Interviewer: The target is the acyl carrier protein from Burkholderia: MTHTIDITETIHNTCRSVLGIPDLQSDEDFFERGVSSLTIVELQIQIEQLVQRQVPTSKLMAAPTVQGWSQVYREAAAS

The starting antibody Fv, with each chain numbered sequentially, is: VH: QVQLVQSGSELKKPGASVKVSCKASGYTFTDHTMNWVRQAPGQGLEWMGWIKPKIGMLTYAQGFTGRFVFSLDTSVSTAYLQISSLKAEDTAVYYCARKFRLRPGRYSTLSGLDVWGQGTTVTVSS VL: DIQMTQSPSTLSASVGDRVTITCRASQSVSNGLAWYQQKPGKAPKLLIYKASNLQSGVPSRFSGSGSGTEFTLTISSLQPDDFATYYCQQDFLIPRTFGQGTKLEIK

Backbone model:
């Protein structure tokens, strides 16, 4: 039986791991923690491989937090 | 203690430029995002955008991507709003407002604008 | 862009009344909502952030609730100092957007 993907938990864990910010909170702005725009795009690529969904980068930039990305990817479930 | 003091009111003709200053005191200027908010006479509040001083990142709301420029001078803890090619519709009160930080190293995007400047009235008339 | 709609647009009330102002978002803003008070000729003042957190120095008669698309500001017993215009603001997506305001007037 395959494990059901929790999009929020997957995004949170991936962000903490890939960005090297183990205390990252779900409502924290990635840019204020020193993450570059290039790193954001690289993070997007990794997350999309894990959750098997694609979204426009502009939607992710509009809410650059785990909480915001979770909502964006959840709403894209039909892709 | 924490204070944002804006430059004085301006009376301008159409086509001129204006530069509004917002001097911060009582806190570490680079630790807080600076927002600009417009209020036209008798109207509500309109978010213009922000600047993140630590990284110099600018974000403009869609209606403000042309003639409006945010800038900083961190050496004097001052933010600026410049409006070029002024139009009558630019007549408004312009506020600077900082986004508060819950504690050192914690940058919640869900915090509000806790300190506001007193506002600068820009009047554009012929 | 997220549209924020306040109701009512104008509210008449007396000192001592309990007042409720609502704010509706055109899509979910999670708990990313702030409330501001503005008096004529003055800058706005932050009352509530993250839907329900009372800002330091704000009287406890103010409270906020809600999440997602529907939010409420409540003043449990109106004081003379509370007659003002109130704005909600979603603080979840860029661009940030304000509600159109609710003017609270003395009856």
């Amino acid at each position: 039986m395959t494990h059901t993907i929790d999009i929020t938990e997957t995004i949170h864990n991936t962000c903490r791991s890939v960005l090297g910010i183990p205390d990252l909170q779900s409502d924290e702005d990635f840019f204020e923690r020193g993450v570059s725009s290039l790193t954001i795009v690289e993070l997007q690529i990794q997350i999309e491989q894990l959750v098997q969904r694609q979204v426009p980068t502009s939607k992710l930039m509009a809410a650059p937090t785990v909480q915001g990305w979770s909502q964006v990817y959840r709403e894209a479930a039909a892709s | 203690q924490v204070q944002l003091v804006q430059s004085g009111s301006e009376l301008k003709k159409p086509g001129a430029s204006v530069k509004v200053s917002c001097k911060a005191s009582g806190y570490t200027f680079t630790d807080h995002t600076m927002n600009w908010v417009r209020q036209a006479p008798g109207q509500g509040l309109e978010w213009m955008g922000w600047i993140k001083p630590k990284i110099g990142m600018l974000t403009y709301a869609q209606g403000f991507t042309g003639r409006f420029v945010f800038s900083l001078d961190t050496s004097v803890s001052t933010a600026y709003l410049q409006i070029s090619s002024l139009k009558a519709e630019d007549t408004a009160v312009y506020y600077c407002a900082r986004k508060f930080r819950l504690r050192p190293g914690r940058y919640s995007t869900l915090s509000g604008l806790d300190v506001w400047g007193q506002g600068t009235t820009v009047t554009v008339s012929s | 862009d997220i549209q924020m709609t306040q109701s009512p647009s104008t509210l008449s009330a007396s000192v001592g009344d309990r007042v409720t102002i609502t704010c509706r978002a055109s899509q979910s803003v999670s708990n990313g909502l702030a409330w501001y008070q503005q008096k004529p000729g003055k800058a706005p003042k932050l009352l509530i952030y993250k839907a329900s957190n009372l800002q330091s120095g704000v009287p406890s008669r103010f409270s906020g609730s809600g999440s997602g698309t529907e939010f409420t500001l409540t003043i449990s017993s109106l004081q003379p100092d509370d007659f003002a215009t109130y704005y909600c603001q979603q603080d979840f997506l860029i661009p940030r957007t304000f509600g159109q305001g609710t003017k609270l007037e003395i009856k």

Designer: Every structure and binding outcome here comes from a prediction model, not from measurement.

Interviewer: The first step is L:I94Y, in light-chain CDR3. The isoleucine packs on target Ala62 and shares a backbone hydrogen bond with it. How does predicted binding look?

Designer: Promising: it improves greatly, making this the running best. L:Tyr94 keeps those contacts, hydrogen-bonds to target Asp29 and packs on Asp29, Phe31 and Pro64. H:Trp50 also settles against target Phe31 and Glu32, while H:Lys52 loses its salt bridges. A ring tipped with a hydroxyl probably suits this partly hydrophobic, partly acidic patch.

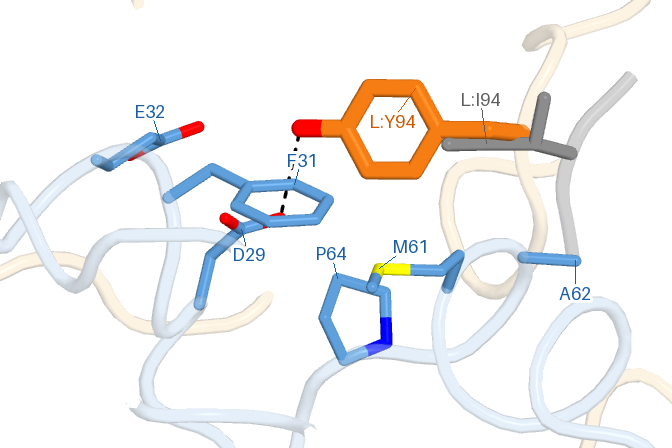
L:I94Y, with the old side chain gray, the new one orange, and target residues including Asp29, Phe31, Ala62 and Pro64 blue. Dashes in these pictures mark polar contacts in a single prediction; the text counts only contacts that most of the models share.

Interviewer: H:W50N replaces that tryptophan lying against Phe31 and Glu32. Is the prediction better, worse or a tie?

Designer: Far worse. The asparagine makes no lasting contact, and H:Lys99 loses its salt bridge to target Glu32. A small amide likely cannot replace the broad ring.

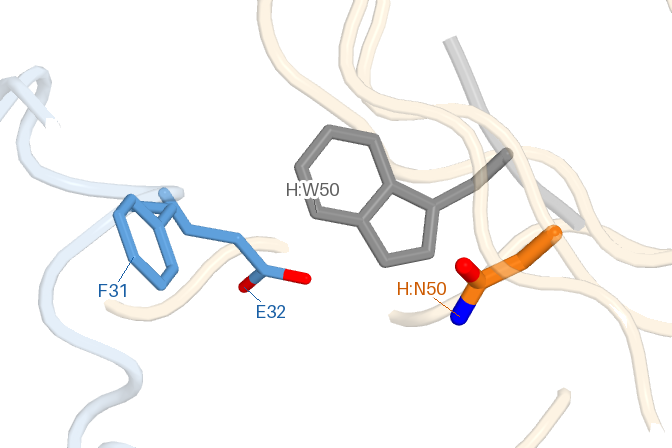
H:W50N beside target Phe31 and Glu32.

Interviewer: In heavy-chain CDR3, H:S108N changes a serine that grazes target Asp27, Glu28 and Glu32. Does predicted affinity improve?

Designer: No, it drops. The asparagine packs on Asp27 and hydrogen-bonds to it, and its neighbors gain contacts too, so the contacts don't explain the loss.

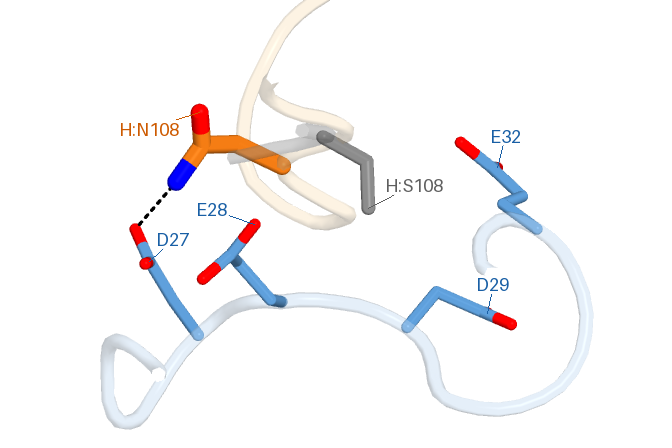
H:S108N near target Asp27, Glu28, Asp29 and Glu32.

Interviewer: H:R106H/S108K changes the same serine and an arginine that brushes target Gln25. What is the outlook?

Designer: Unremarkable, with predicted binding about unchanged. Neither new residue holds a contact, so the lysine finds no steady partner among the nearby acids. Gains elsewhere at target Glu32 may offset H:Leu110 leaving Asp27.

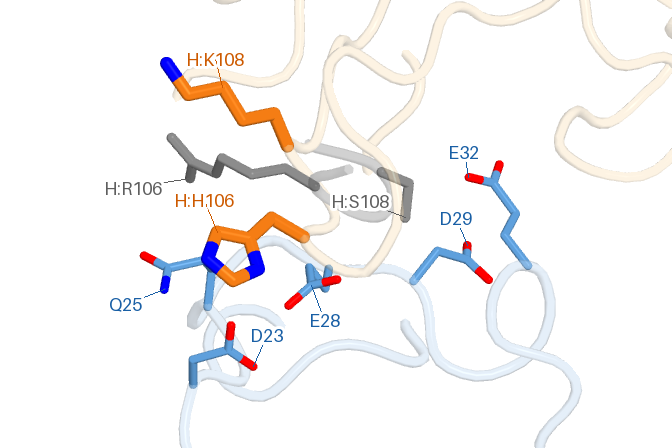
H:R106H/S108K near target Gln25, Glu28, Asp29 and Glu32.

Interviewer: H:S108F/L:Y94N replaces that lightly touching serine along with the tyrosine spanning target Asp29, Phe31, Ala62 and Pro64. Better, worse or tie?

Designer: Far worse in the prediction, which cannot place the binder reliably. Losing the tyrosine is a plausible cause, but the phenylalanine could contribute.

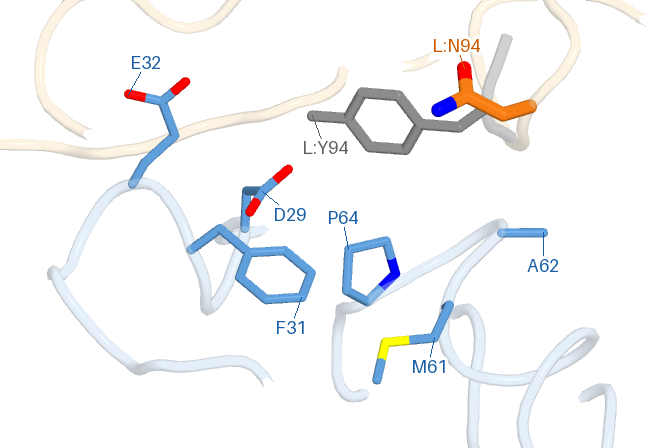
L:Y94N among target Asp29, Phe31, Ala62 and Pro64.

Interviewer: Next is H:K52L/T109S. The lysine packs on target Glu32, and the threonine just reaches Asp27. Is affinity expected to rise?

Designer: Yes, and this becomes the running best. H:Leu52 still packs on Glu32. H:Ser109 packs on target Glu28 and Asp29 and hydrogen-bonds to Glu32 and the Asp29 backbone, while H:Tyr107 gains Glu28. The smaller serine may nestle more easily against this acidic loop, though neither mutation can be credited separately.

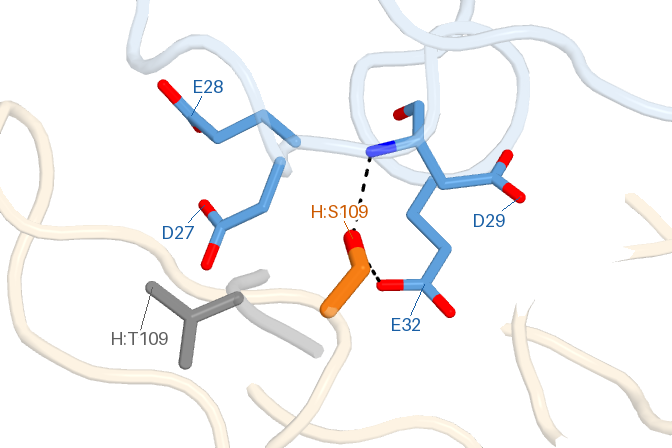
H:T109S beside target Asp27, Glu28, Asp29 and Glu32.

Interviewer: H:L52K/L:Y94L exchanges the leucine on Glu32 and the tyrosine reaching from Asp29 to Pro64. How does binding look in the model?

Designer: Poor; it deteriorates sharply. H:Lys52 forms salt bridges with target Asp29 and Glu32, but L:Leu94 holds only Ala62, and H:Trp50 loses its packing. This resembles the starting arrangement, suggesting that the bridges cannot make up for the tyrosine.

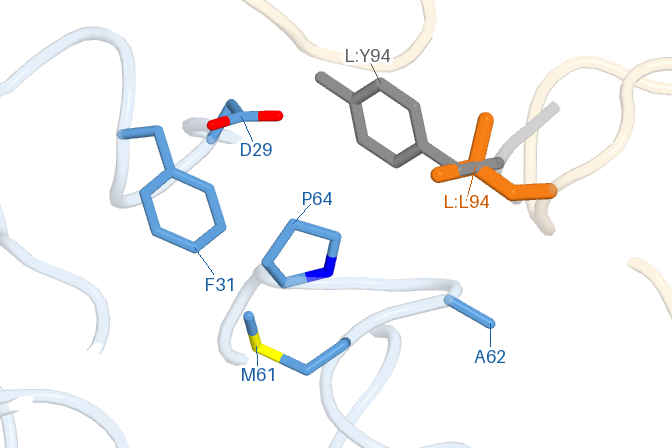
L:Y94L near target Asp29, Phe31, Ala62 and Pro64.

Interviewer: H:Y107L replaces a tyrosine resting on target Glu28 and Arg33. Which way does the prediction go?

Designer: Worse. The leucine only skims target Gln25, and H:Ser109 loses its hydrogen bond to Glu32. An aliphatic side chain may sit less well than a polar ring against these charged residues.

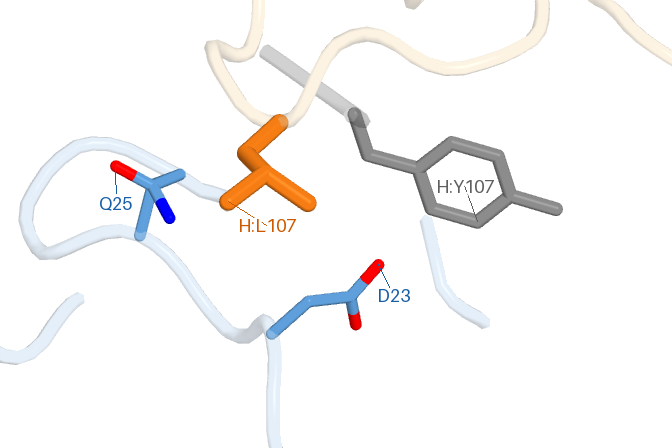
H:Y107L near target Asp23 and Gln25, with the old binder overlaid on the new pose.

Interviewer: L:Y94V alone replaces the tyrosine that contacts Asp29, Phe31, Ala62 and Pro64. Does modelled affinity improve?

Designer: No, it falls steeply, and no trustworthy pose emerges. Valine is presumably too short to span the patch and has no hydroxyl for Asp29.

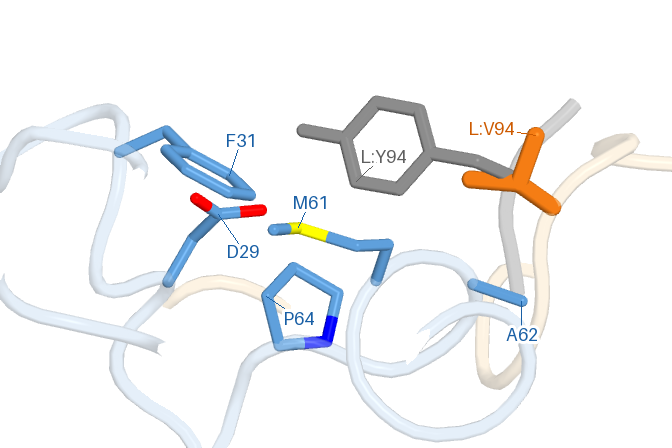
L:Y94V with target Asp29, Phe31, Ala62 and Pro64.

Interviewer: Next door, L:L93W changes a leucine packed on target Ala63. How does predicted binding fare?

Designer: It improves, giving a new running best. L:Trp93 covers target Ala62, Ala63 and Val72, and L:Phe92 now reaches Ala63 too. Those small nonpolar side chains probably offer a good bed for a large ring.

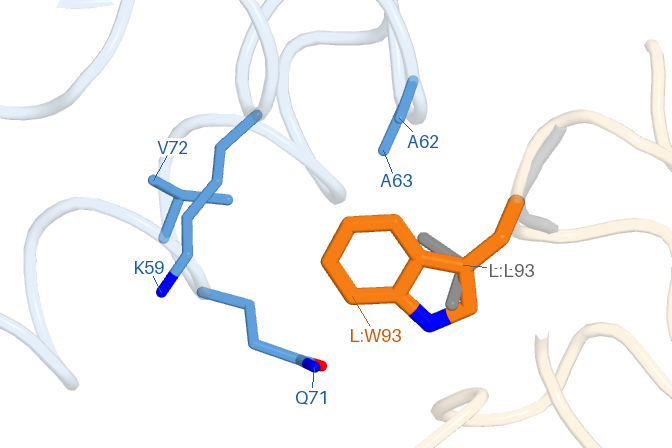
L:L93W beside target Ala62, Ala63 and Val72.

Interviewer: Now H:R101S/S109A. The arginine packs on target Glu32, close to the like charge of Arg33. The serine touches Glu28 and hydrogen-bonds to Asp29 and Glu32. Better, worse or tie?

Designer: Predicted worse. Neither replacement keeps a steady contact, and H:Leu52, H:Tyr107 and H:Ser108 lose contacts as well. Any relief of repulsion seems outweighed by the lost packing and hydrogen bonds, though the two mutations' shares are unknown.

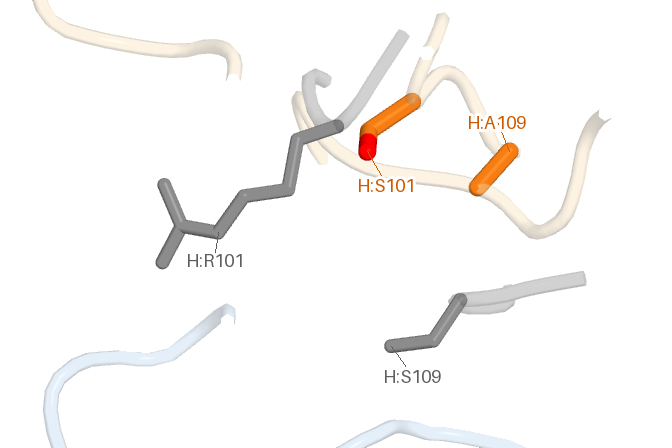
H:R101S/S109A, with the old binder overlaid on the new pose and no target residue near enough to draw.

Interviewer: In H:T33I/Y107F, the threonine packs on target Glu32 and the tyrosine on Glu28. Does computed affinity go up?

Designer: No, it goes down. H:Ile33 still packs on Glu32, but H:Phe107 has no stable contact, and H:Ser108 and H:Ser109 each lose a hydrogen bond to the acidic loop. The missing hydroxyl may matter, but so may the isoleucine.

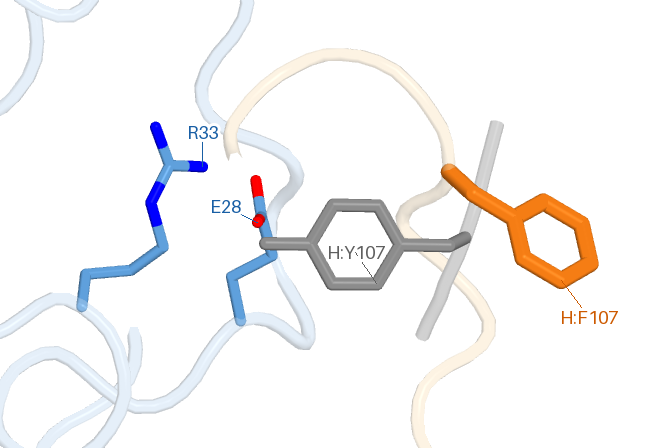
H:Y107F near target Glu28 and Arg33.

Interviewer: L:Y94Q puts glutamine in place of the tyrosine bonded to Asp29 and packed on Phe31, Ala62 and Pro64. How does that look?

Designer: Poor; predicted binding weakens. Glutamine retains only the Ala62 contacts, H:Trp50 loses its packing, and L:Arg96 loses a salt bridge to target Asp29. Polarity without the ring appears insufficient.

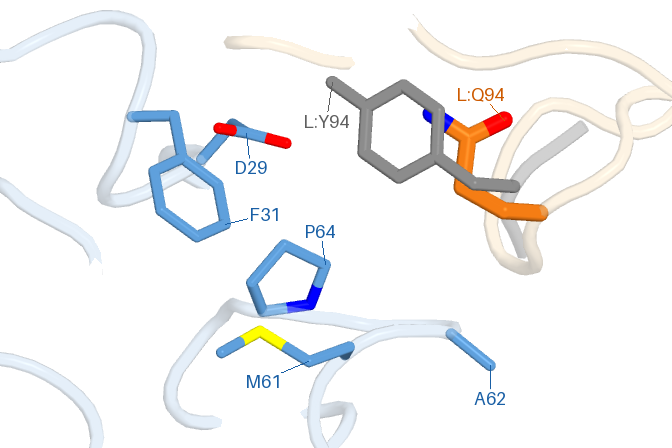
L:Y94Q amid target Asp29, Phe31, Ala62 and Pro64.

Interviewer: How would you tag the prediction for H:Y107H, which changes the tyrosine lying on target Glu28?

Designer: A tie, so the tyrosine stays. Histidine packs on Glu28 too, which fits the idea that a polar ring suits this spot.

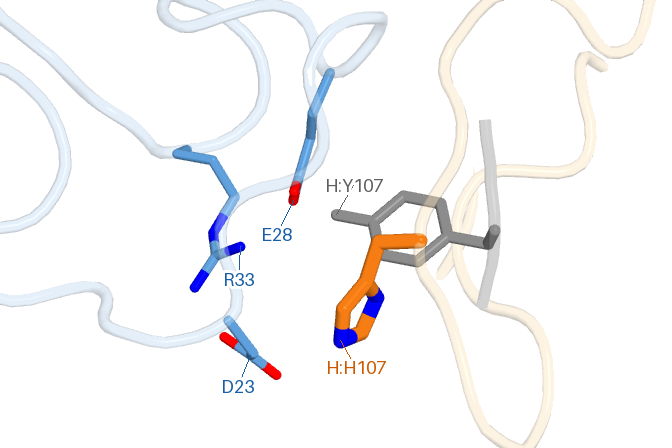
H:Y107H near target Asp23, Glu28 and Arg33.

Interviewer: H:F100I changes a phenylalanine with no steady hold on the target. Is affinity predicted to improve?

Designer: No, it holds about level. The isoleucine also stays clear, likely explaining the tolerance, although H:Ser109 gains a backbone hydrogen bond with target Asp27.

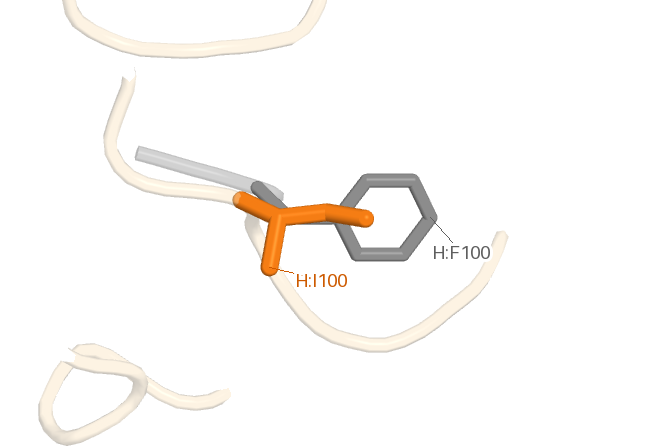
H:F100I, with no target residue close enough to draw.

Interviewer: H:R106Y replaces an arginine that now has no lasting target contact. How does modelled binding look?

Designer: Essentially unchanged, so the mutation is not kept. H:Tyr106 packs on target Gln25, Asp27 and Glu28 and hydrogen-bonds to Asp27. However, H:Tyr107 shifts, and H:Ser109 loses its Glu28 packing and its bond to the Asp29 backbone. The loop seems to trade one set of contacts for another.

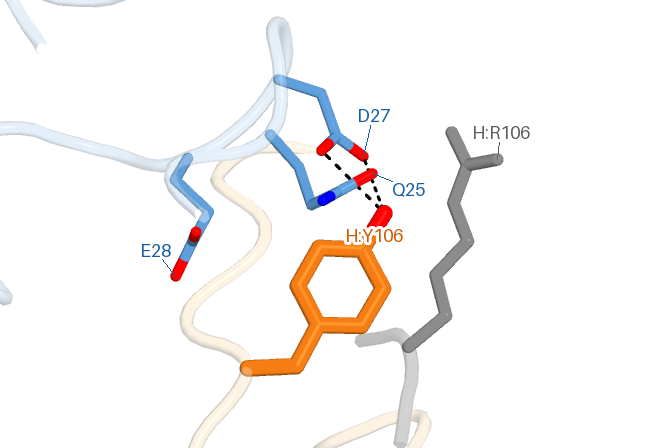
H:R106Y beside target Gln25, Asp27 and Glu28, with the old binder overlaid on the new pose.

Interviewer: Which design is best overall?

Designer: The one carrying H:K52L/T109S and L:L93W/I94Y. It is predicted to bind far better than the start, with a confidently modelled interface. Its sequence is: VH: QVQLVQSGSELKKPGASVKVSCKASGYTFTDHTMNWVRQAPGQGLEWMGWILPKIGMLTYAQGFTGRFVFSLDTSVSTAYLQISSLKAEDTAVYYCARKFRLRPGRYSSLSGLDVWGQGTTVTVSS VL: DIQMTQSPSTLSASVGDRVTITCRASQSVSNGLAWYQQKPGKAPKLLIYKASNLQSGVPSRFSGSGSGTEFTLTISSLQPDDFATYYCQQDFWYPRTFGQGTKLEIK

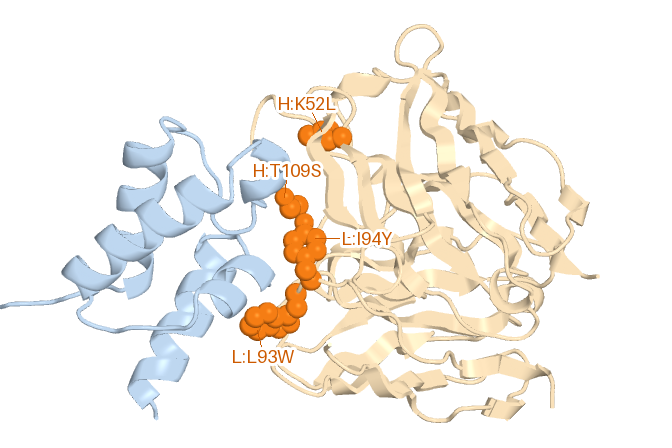
The whole final complex, with the target pale blue, the binder pale orange and the side chains that differ from the start as orange spheres.

Interviewer: What does this target want from a binder?

Designer: The predictions favor large aromatic side chains on its nonpolar surfaces. L:Tyr94 joins target Asp29 to Phe31, Ala62 and Pro64, H:Trp50 lies on Phe31 and Glu32, and L:Trp93 covers Ala62, Ala63 and Val72.

Along the acidic stretch from target Asp27 to Glu32, they favor serine at H:108, a polar ring at H:107, and H:Ser109 together with H:Leu52. H:Lys99, L:Lys50 and L:Arg96 supply salt bridges there, while light-chain CDR1 hydrogen-bonds to target Gln67 and Gln71, though none of those residues is varied. H:100 and H:106 tolerate the substitutions tried.

The predictions argue against giving up the ring at L:94 or H:50, putting leucine at H:107, or stripping H:Arg101 and H:Ser109 together. Extra hydrogen bonds or salt bridges do not by themselves ensure better predicted binding, especially when they displace existing packing.